A binder for this carbohydrate-binding domain-containing protein from Bacillota faces a mixed surface of strands and loops, where charged side chains, nonpolar patches and exposed backbone lie close together. It must cover nonpolar groups without leaving polar ones cut off from water and unpaired. All structures and outcomes here are computed predictions about the interface, not measurements.

Target sequence: MQFWISCTGEAPNLESLPVADIVDYPLEPAEYKPFAQARLCLTPSLLLVELWAFEVRPEPESSLRAVFFPEGNGGPVLSFQCWSGGRWEAYRDGRPVEPEVHPLSGENLQGVYWGTRVSFPRSWVETAPGALCPGTVLYGNLYKLSDSPRKPHQGSLFPADFAGGHPEAFPSMGSFQIVSY

Starting binder, a 69-residue helical miniprotein: SEIVNQFAEIYRKYGLTPEQFIKVAKQILKENLERFKKSGVIDKEDEKELKRRHKRTLKALRKFLKEEN

Modelled complex:
């Protein structure tokens, strides 16, 4: 499974980018399947990820998550997770990191949403300067999660092994293809 | 306001009359409510909040129409 990440300038218009739908909810019975979306681009200095969840009154347990394997299977993991109340955490190779994070909320023609825009330094997602370029791949996945007893849900962009308990192992990752803008 | 700007784009692009525009806007908002009701458990408070937001949006659209005309 794959999705496109466009190379852009330093001030991209995220609204013009393709939308990744975080809507694969494989566990049954799945009674609550909120729509979640993402926009991603690669600037000269940053990987930008904007995550949205269409929930009117999200529970505190409601979260959006991104996981990347910049060096592929067996390499370090970059992860970011944000909750509806504004809390977030990020890790690089198991150590806490501080990306630039901007919470957001609003209402558009699709409905009421909350979310986050997070910016990661390019060096966190490249093996070497410039290694992420058109024709290369960044492995990862995006998730919409809650362990709430009222509205539990586990969804992803790419098919993930929620049933086997390995939704963030490398086999549950997809390919973000880097493309020219 | 993001949703008002999106509706304004529709109004201008398709050359709608004010009456047609309000009718289209009401239909889109109704479809949004139905989508949320179908997506999972929506309690009475969620539905009330959505209806409140829709009333606020329609009020803003009527103000937009007054300013545009």
């Amino acid at each position: 499974m794959q999705f496109w990440i466009s190379c852009t300038g330093e001030a991209p218009n995220l609204e013009s980018l393709p939308v990744a739908d975080i809507v694969d909810y494989p566990l049954e019975p799945a009674e609550y399947k909120p729509f979640a979306q993402a926009r991603l681009c690669l600037t000269p200095s940053l990987l930008l990820v904007e995550l949205w969840a269409f929930e009117v009154r999200p529970e505190p347990e409601s979260s959006l998550r991104a996981v990347f394997f910049p060096e592929g299977n067996g390499g370090p993991v970059l992860s970011f997770q944000c909750w509806s109340g504004g809390r977030w955490e990020a890790y690089r190779d198991g150590r806490p990191v501080e990306p630039e994070v901007h919470p957001l909320s609003g209402e558009n023609l699709q409905g009421v949403y909350w979310g986050t825009r997070v910016s990661f330094p390019r060096s966190w997602v490249e093996t070497a300067p410039g290694a992420l370029c058109p024709g290369t791949v960044l492995y990862g996945n995006l998730y919409k999660l809650s362990d709430s007893p009222r509205k539990p849900h586990q969804g992803s962009l790419f098919p993930a092994d929620f049933a086997g308990g390995h939704p963030e192992a490398f086999p549950s990752m997809g390919s973000f293809q880097i493309v020219s803008y | 306001s993001e949703i008002v700007n999106q509706f304004a784009e529709i109004y201008r692009k398709y050359g709608l009359t004010p009456e047609q525009f309000i009718k289209v806007a009401k239909q889109i908002l109704k479809e949004n409510l139905e989508r949320f009701k179908k997506s999972g458990v929506i309690d009475k408070e969620d539905e009330k909040e959505l209806k409140r937001r829709h009333k606020r949006t329609l009020k803003a659209l009527r103000k937009f129409l007054k300013e545009e005309n």

## Variant 1: Phe7Val/Glu45Gln

In the binder, Phe7 of helix 1 rests on target Leu109, and Glu45 of helix 3 grazes target Arg57. Does Phe7Val/Glu45Gln retain less predicted affinity than the starting design?

Prediction: Yes, far less. No reliable bound arrangement emerges. Valine may be too short to cover target Leu109, but neither change is tested alone. The starting design remains the current lead.

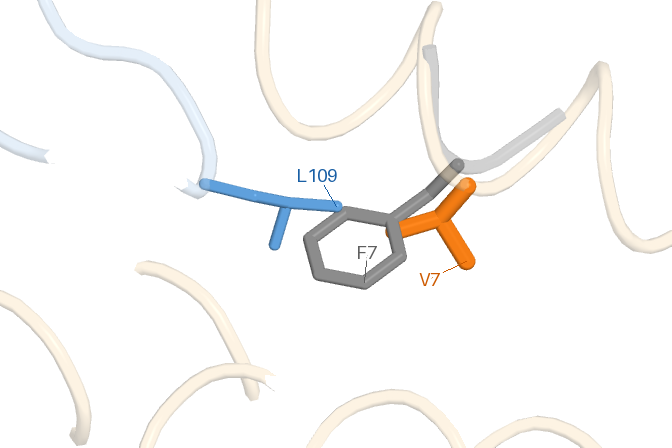
Phe7Val beside target Leu109, with the old side chain gray, the new one orange and the target blue. Throughout, dashed lines are the polar contacts of just the one model drawn; the description keeps to bonds found in a majority of the models.

## Variant 2: Glu2Val

Glu2 in helix 1 lies against target Asn108 and Tyr113, hydrogen bonding to the latter. For modelled binding, is Glu2Val an upgrade or a downgrade?

Prediction: Neither; a sideways move, which is not kept. Valine touches only target Asn108, suggesting that the hydrogen bond is dispensable.

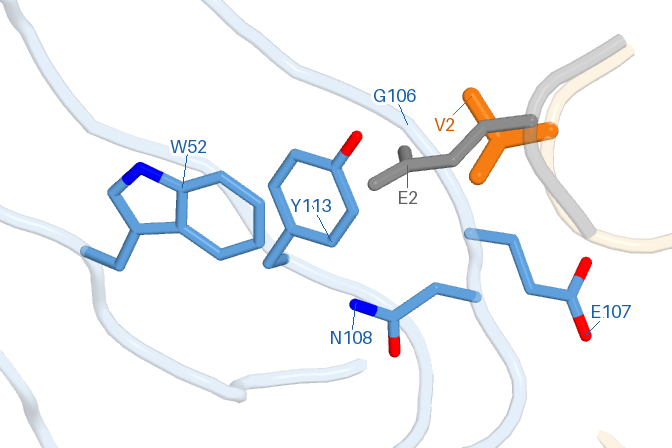
Glu2Val with target Glu107, Asn108 and Tyr113.

## Variant 3: Asn32Gln/Arg56Lys

Asn32 in helix 2 hydrogen bonds to the backbone of target Leu109, while binder Arg56 in helix 3 makes no lasting contact. Will Asn32Gln/Arg56Lys strengthen predicted binding?

Prediction: Yes, and this becomes the current lead. Gln32 bonds to the backbone of both target Asn108 and Leu109 and lies against target Gln110 and Gly111. Binder Lys56 stays off the interface, so glutamine's extra reach is a plausible explanation, though it is not isolated.

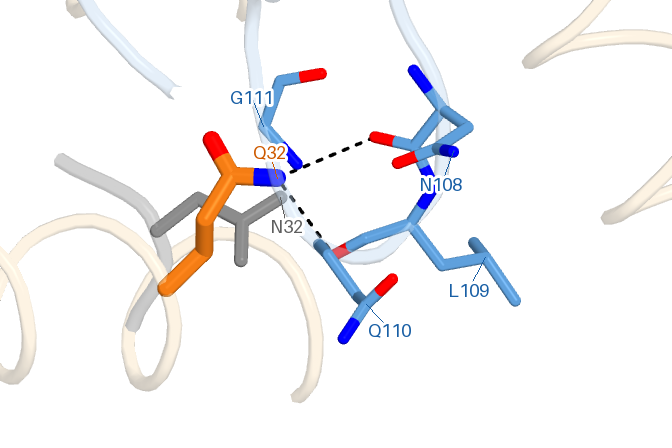
Asn32Gln with target Asn108, Leu109, Gln110 and Gly111.

## Variant 4: Glu2Lys/Asp46Glu

Binder Glu2 contacts target Asn108 and Tyr113, and Asp46 in helix 3 forms salt bridges with target Arg57 and Lys151. Tighter or looser computed binding after Glu2Lys/Asp46Glu?

Prediction: Looser. Lys2 pairs with target Glu15, but Glu46 loses the bridge to target Arg57, and binder Asp43 loses its bridge to target Lys151. The longer acid may fit this charged cluster poorly, although either change could be responsible.

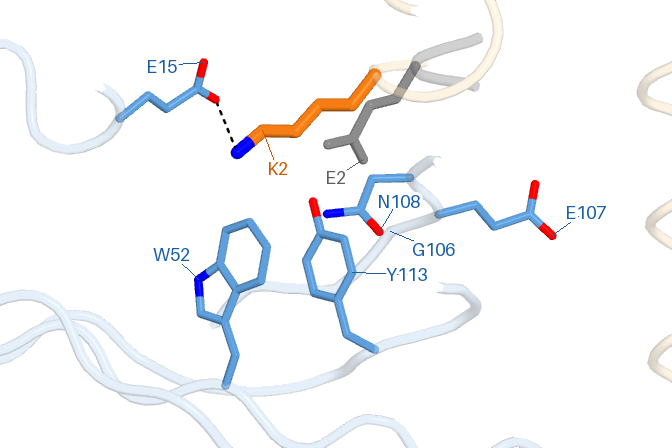
Glu2Lys with target Glu15, Asn108 and Tyr113.

## Variant 5: Ser39Asn

Ser39, in the binder loop between helices 2 and 3, just brushes target Lys33. Does Ser39Asn retain less predicted affinity than the current lead?

Prediction: No, it holds more and is carried forward. Asparagine likewise only brushes target Lys33, while binder Phe36 gains contact with target Val56. The contacts do not clearly explain the gain.

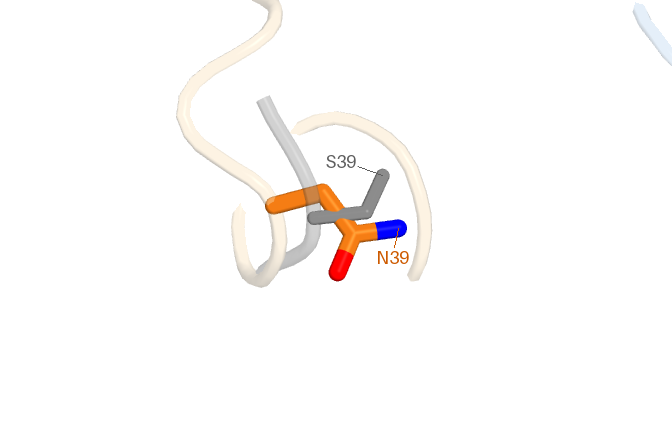
Ser39Asn, with no target residue near enough to draw.

## Variant 6: Val41Leu

Val41, in the same loop, rests on target Pro34. Is Val41Leu an upgrade or a downgrade for expected binding?

Prediction: A downgrade. Leucine spreads across target Lys33, Pro34 and Phe35, but binder Phe36 leaves target Val56. In this setting, the added bulk may disturb neighboring packing.

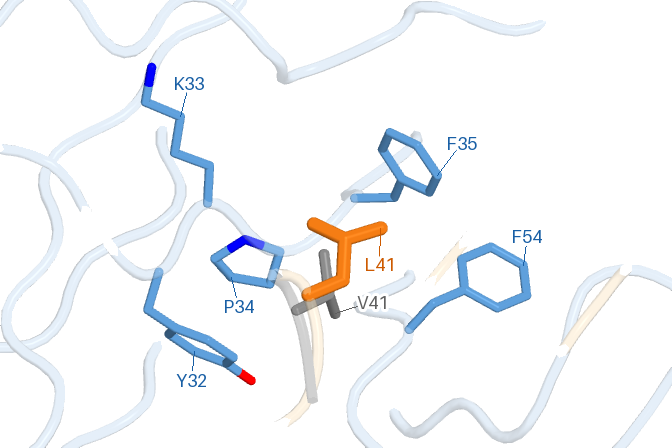
Val41Leu with target Lys33, Pro34 and Phe35.

## Variant 7: Phe36Tyr/Asp43Gly

Phe36 in helix 2 covers target Val56 and Gly111, and Asp43 in the binder loop pairs with target Arg57 and Lys151. Will Phe36Tyr/Asp43Gly let the modelled binder engage more strongly?

Prediction: No, less strongly. Tyrosine keeps the packing, adds target Phe54 and hydrogen bonds to the backbone of target Val112. Glycine gives up the salt bridges and may loosen the loop, perhaps outweighing those gains.

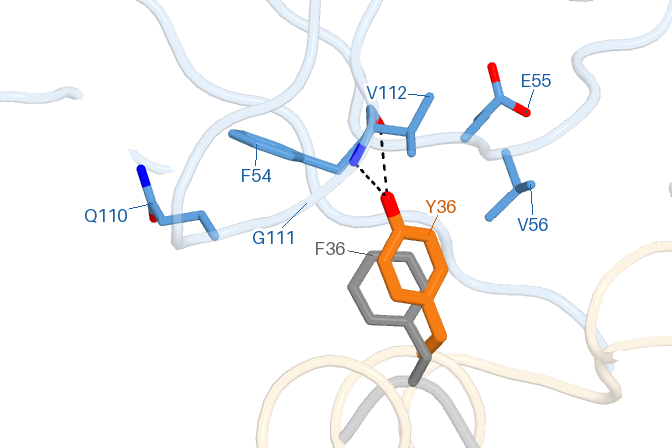
Phe36Tyr with target Phe54, Val56, Gly111 and Val112.

## Variant 8: Phe7Leu/Ile10Met

In helix 1, Phe7 sits against target Leu109, which binder Ile10 only skims. Tighter or looser predicted binding after Phe7Leu/Ile10Met?

Prediction: Looser. Leu7 still meets target Leu109, Met10 makes no consistent contact, and binder Phe36 loses target Val56. An aromatic ring may cover the target leucine better, though methionine could share the blame.

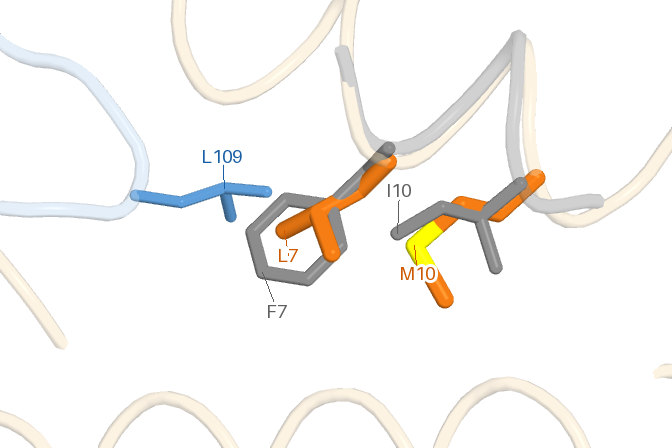
Phe7Leu/Ile10Met with target Leu109.

## Variant 9: Val41Phe/Asp46Ile

Binder Val41 touches target Pro34, and Asp46 pairs with target Arg57 and Lys151. Does Val41Phe/Asp46Ile retain less computed affinity than the current lead?

Prediction: No, about the same, and the current lead stands. Phe41 meets target Glu31, Tyr32 and Lys151, while Ile46 meets target Val56. New packing may offset the lost salt bridges.

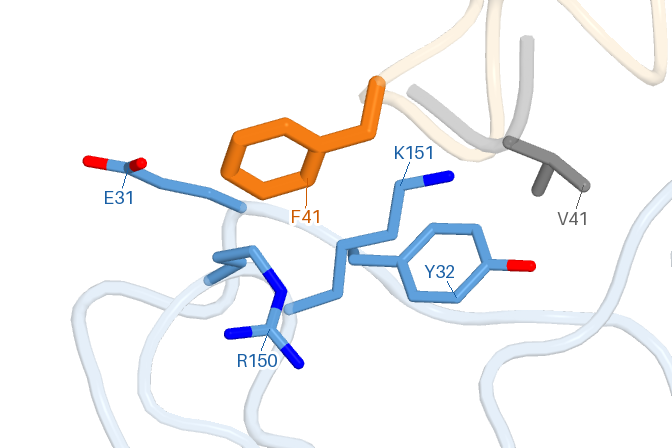
Val41Phe with target Glu31, Tyr32 and Lys151, the old binder overlaid on the new pose.

## Variant 10: Gln32His/Asp46Tyr

Binder Gln32 bonds to the backbone of target Asn108 and Leu109, while Asp46 bridges to target Arg57 and Lys151. For predicted binding, is Gln32His/Asp46Tyr an upgrade or a downgrade?

Prediction: A large downgrade. His32 bonds to the backbone of target Leu109 and Gln110, and Tyr46 trades the salt bridges for contacts around target Phe54, Val56 and Val112. The binder shifts, losing the backbone hydrogen bond between its Ile3 and target Glu107. The new rings probably do not fit the previous arrangement.

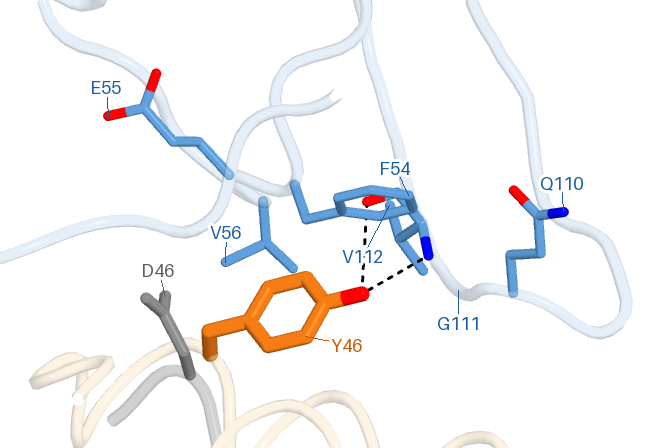
Asp46Tyr with target Phe54, Val56 and Val112, the old binder overlaid on the new pose.

## Variant 11: Glu2Tyr/Leu50Ile

Binder Glu2 contacts target Asn108 and Tyr113, and Leu50 in helix 3 leans on target Val56. Is Glu2Tyr/Leu50Ile expected to engage the target more strongly?

Prediction: No, far less strongly. Tyr2 keeps only target Asn108, and Ile50 still meets target Val56. Glu2Val loses the same contacts without penalty, so they do not explain this drop.

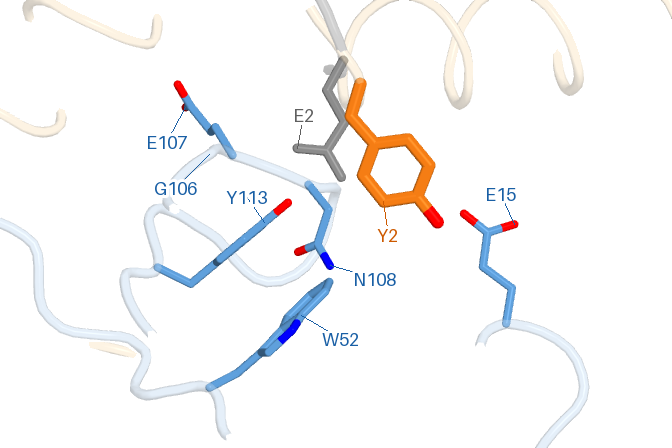
Glu2Tyr with target Glu107, Asn108 and Tyr113.

## Variant 12: Glu2Ile/Asp43Glu

Binder Glu2 hydrogen bonds to target Tyr113, and Asp43 pairs with target Arg57 and Lys151. Tighter or looser modelled binding after Glu2Ile/Asp43Glu?

Prediction: Looser. Ile2 touches only target Asn108, and Glu43 bridges only to target Arg57. Since valine is tolerated at binder position 2, the longer acid is the likelier cause, though unproven.

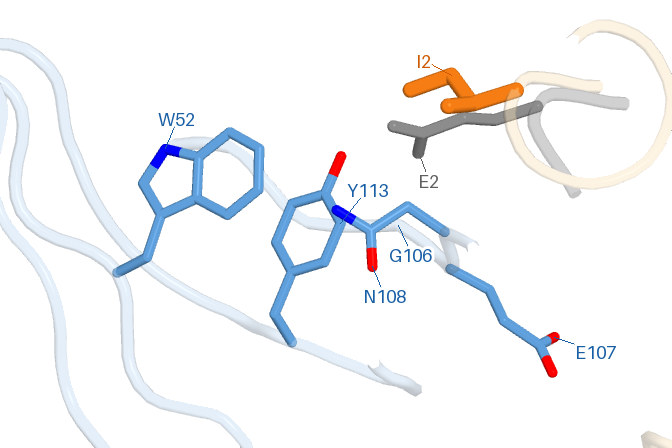
Glu2Ile with target Glu107, Asn108 and Tyr113.

## Variant 13: Gly40Pro

Gly40 in the binder loop lightly touches target Glu31, Tyr32 and Lys33. Does Gly40Pro retain less predicted affinity than the current lead?

Prediction: Yes, it retains less. Proline grazes target Ala30 and Glu31. Some contacts form elsewhere, but binder Phe36 loses target Val56. Proline's ring may forbid a loop shape that glycine allows.

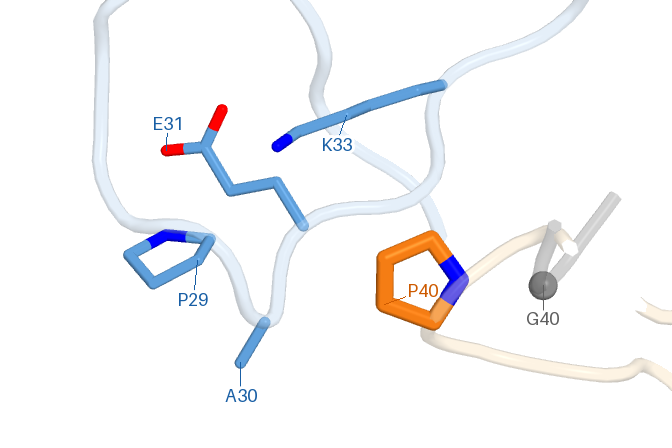
Gly40Pro with target Ala30, Glu31 and Lys33.

## Variant 14: Val41Leu/Ile42Phe

In the binder loop, Val41 rests on target Pro34 and Ile42 skims target Tyr32. For computed binding, is Val41Leu/Ile42Phe an upgrade or a downgrade?

Prediction: An upgrade, and it becomes the current lead. Leu41 nestles against target Pro34, Lys151 and His153, and its backbone hydrogen bonds to that lysine. Phe42 only grazes target Val56. Because Val41Leu alone does worse, phenylalanine may reshape the loop and redirect the leucine. Binder Phe36 loses target Val56 here too, so that loss alone is a poor explanation for earlier setbacks.

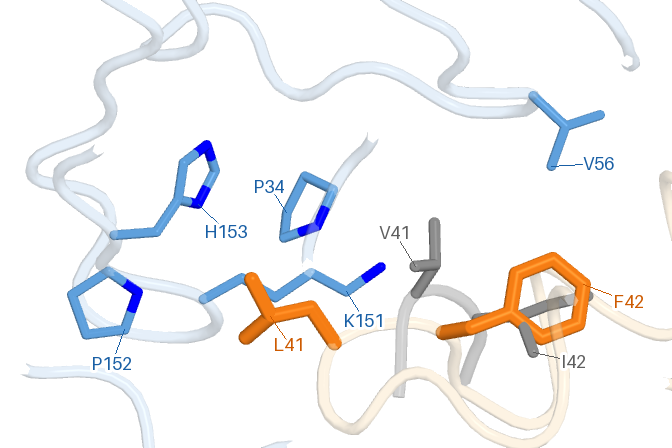
Val41Leu/Ile42Phe with target Pro34, Val56, Lys151 and His153, the old binder overlaid on the new pose.

## Variant 15: Gly15Lys/Lys44Glu

Neither Gly15, in a binder loop, nor Lys44, in helix 3, keeps contact with the target. Will Gly15Lys/Lys44Glu let the modelled binder engage more strongly?

Prediction: No, about as strongly, and the changes are not kept. Both new side chains stay off the interface, which probably explains the tolerance.

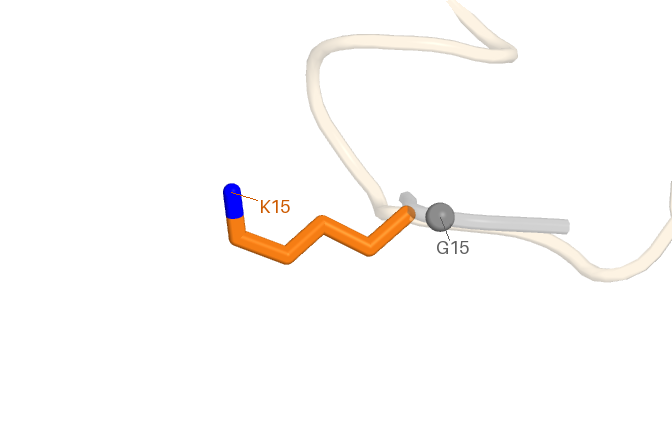
Gly15Lys, with no target residue near enough to draw.

## Variant 16: Gln6Ser/Ile10Leu

Gln6 in helix 1 lies along target Asn108 and Leu109, bonding to the latter's backbone. Binder Ile10 brushes that leucine. Tighter or looser expected binding after Gln6Ser/Ile10Leu?

Prediction: Looser. Ser6 still touches target Leu109 but loses the hydrogen bond and target Asn108, while Leu10 remains marginal. Serine is probably too short, though the two changes are not separated.

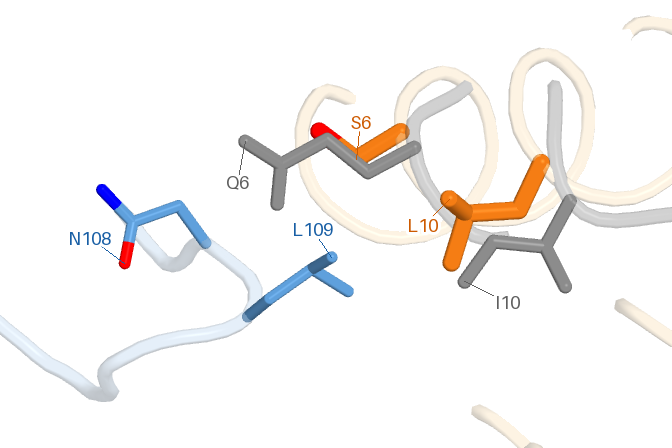
Gln6Ser/Ile10Leu with target Asn108 and Leu109.

## Variant 17: Glu45Thr/Leu50Lys

In helix 3, Glu45 lies against target Arg57, and Leu50 now only skims target Val56 and Val112. Does Glu45Thr/Leu50Lys retain less predicted affinity than the current lead?

Prediction: Yes, far less. Thr45 still meets target Arg57, Lys50 grazes target Val56, Gly111 and Val112, and binder Leu41 loses target Pro34 and His153. An unpaired charge beside nonpolar surface may be costly, and threonine may also weaken the helix.

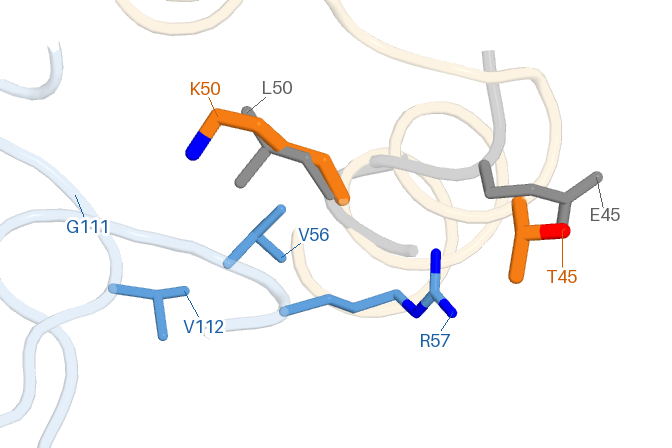
Glu45Thr/Leu50Lys with target Val56, Arg57, Gly111 and Val112.

## What this target wants

The best design carries Asn32Gln/Ser39Asn/Val41Leu/Ile42Phe/Arg56Lys. Its predicted binding is far better than that of the starting design, and its interface is modelled with confidence.

Final sequence: SEIVNQFAEIYRKYGLTPEQFIKVAKQILKEQLERFKKNGLFDKEDEKELKRRHKKTLKALRKFLKEEN

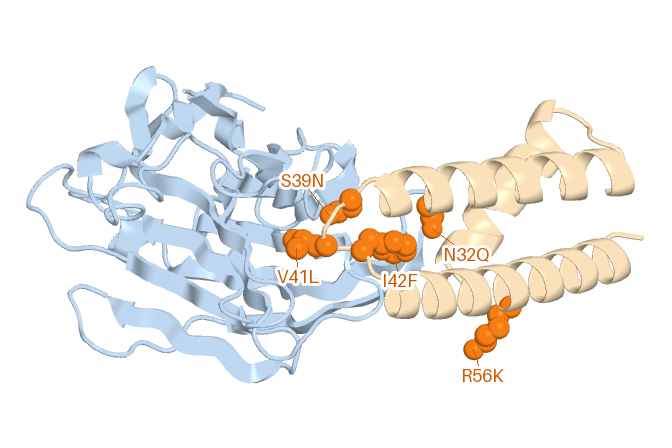
The final complex, with the target pale blue, the binder pale orange and side chains that differ from the start as orange spheres.

Along the target stretch from Glu107 to Gly111, the predictions favor hydrogen bonds to backbone, flanked by nonpolar cover. Glutamines at binder positions 6 and 32 have the reach for those bonds, and binder Ile3 adds one through its own backbone. Aromatic binder Phe7 covers target Leu109, Phe36 covers target Phe54 and Gly111, and binder Arg53 pairs with target Glu107.

Opposite target Arg57 and Lys151, the predictions favor short acids at binder positions 43 and 46, although Ile46 combined with Phe41 breaks even. The binder loop does best with Asn39, a flexible Gly40, and Leu41 accompanied by Phe42, while binder position 50 does best as leucine.

They favor avoiding proline at binder position 40 and Leu41 without its partner. With less certainty, because these changes come in pairs, they also disfavor smaller side chains at binder positions 6 and 7, glycine at 43, longer acids at 43 and 46, rings at 32 and 46 together, and isoleucine or lysine at 50.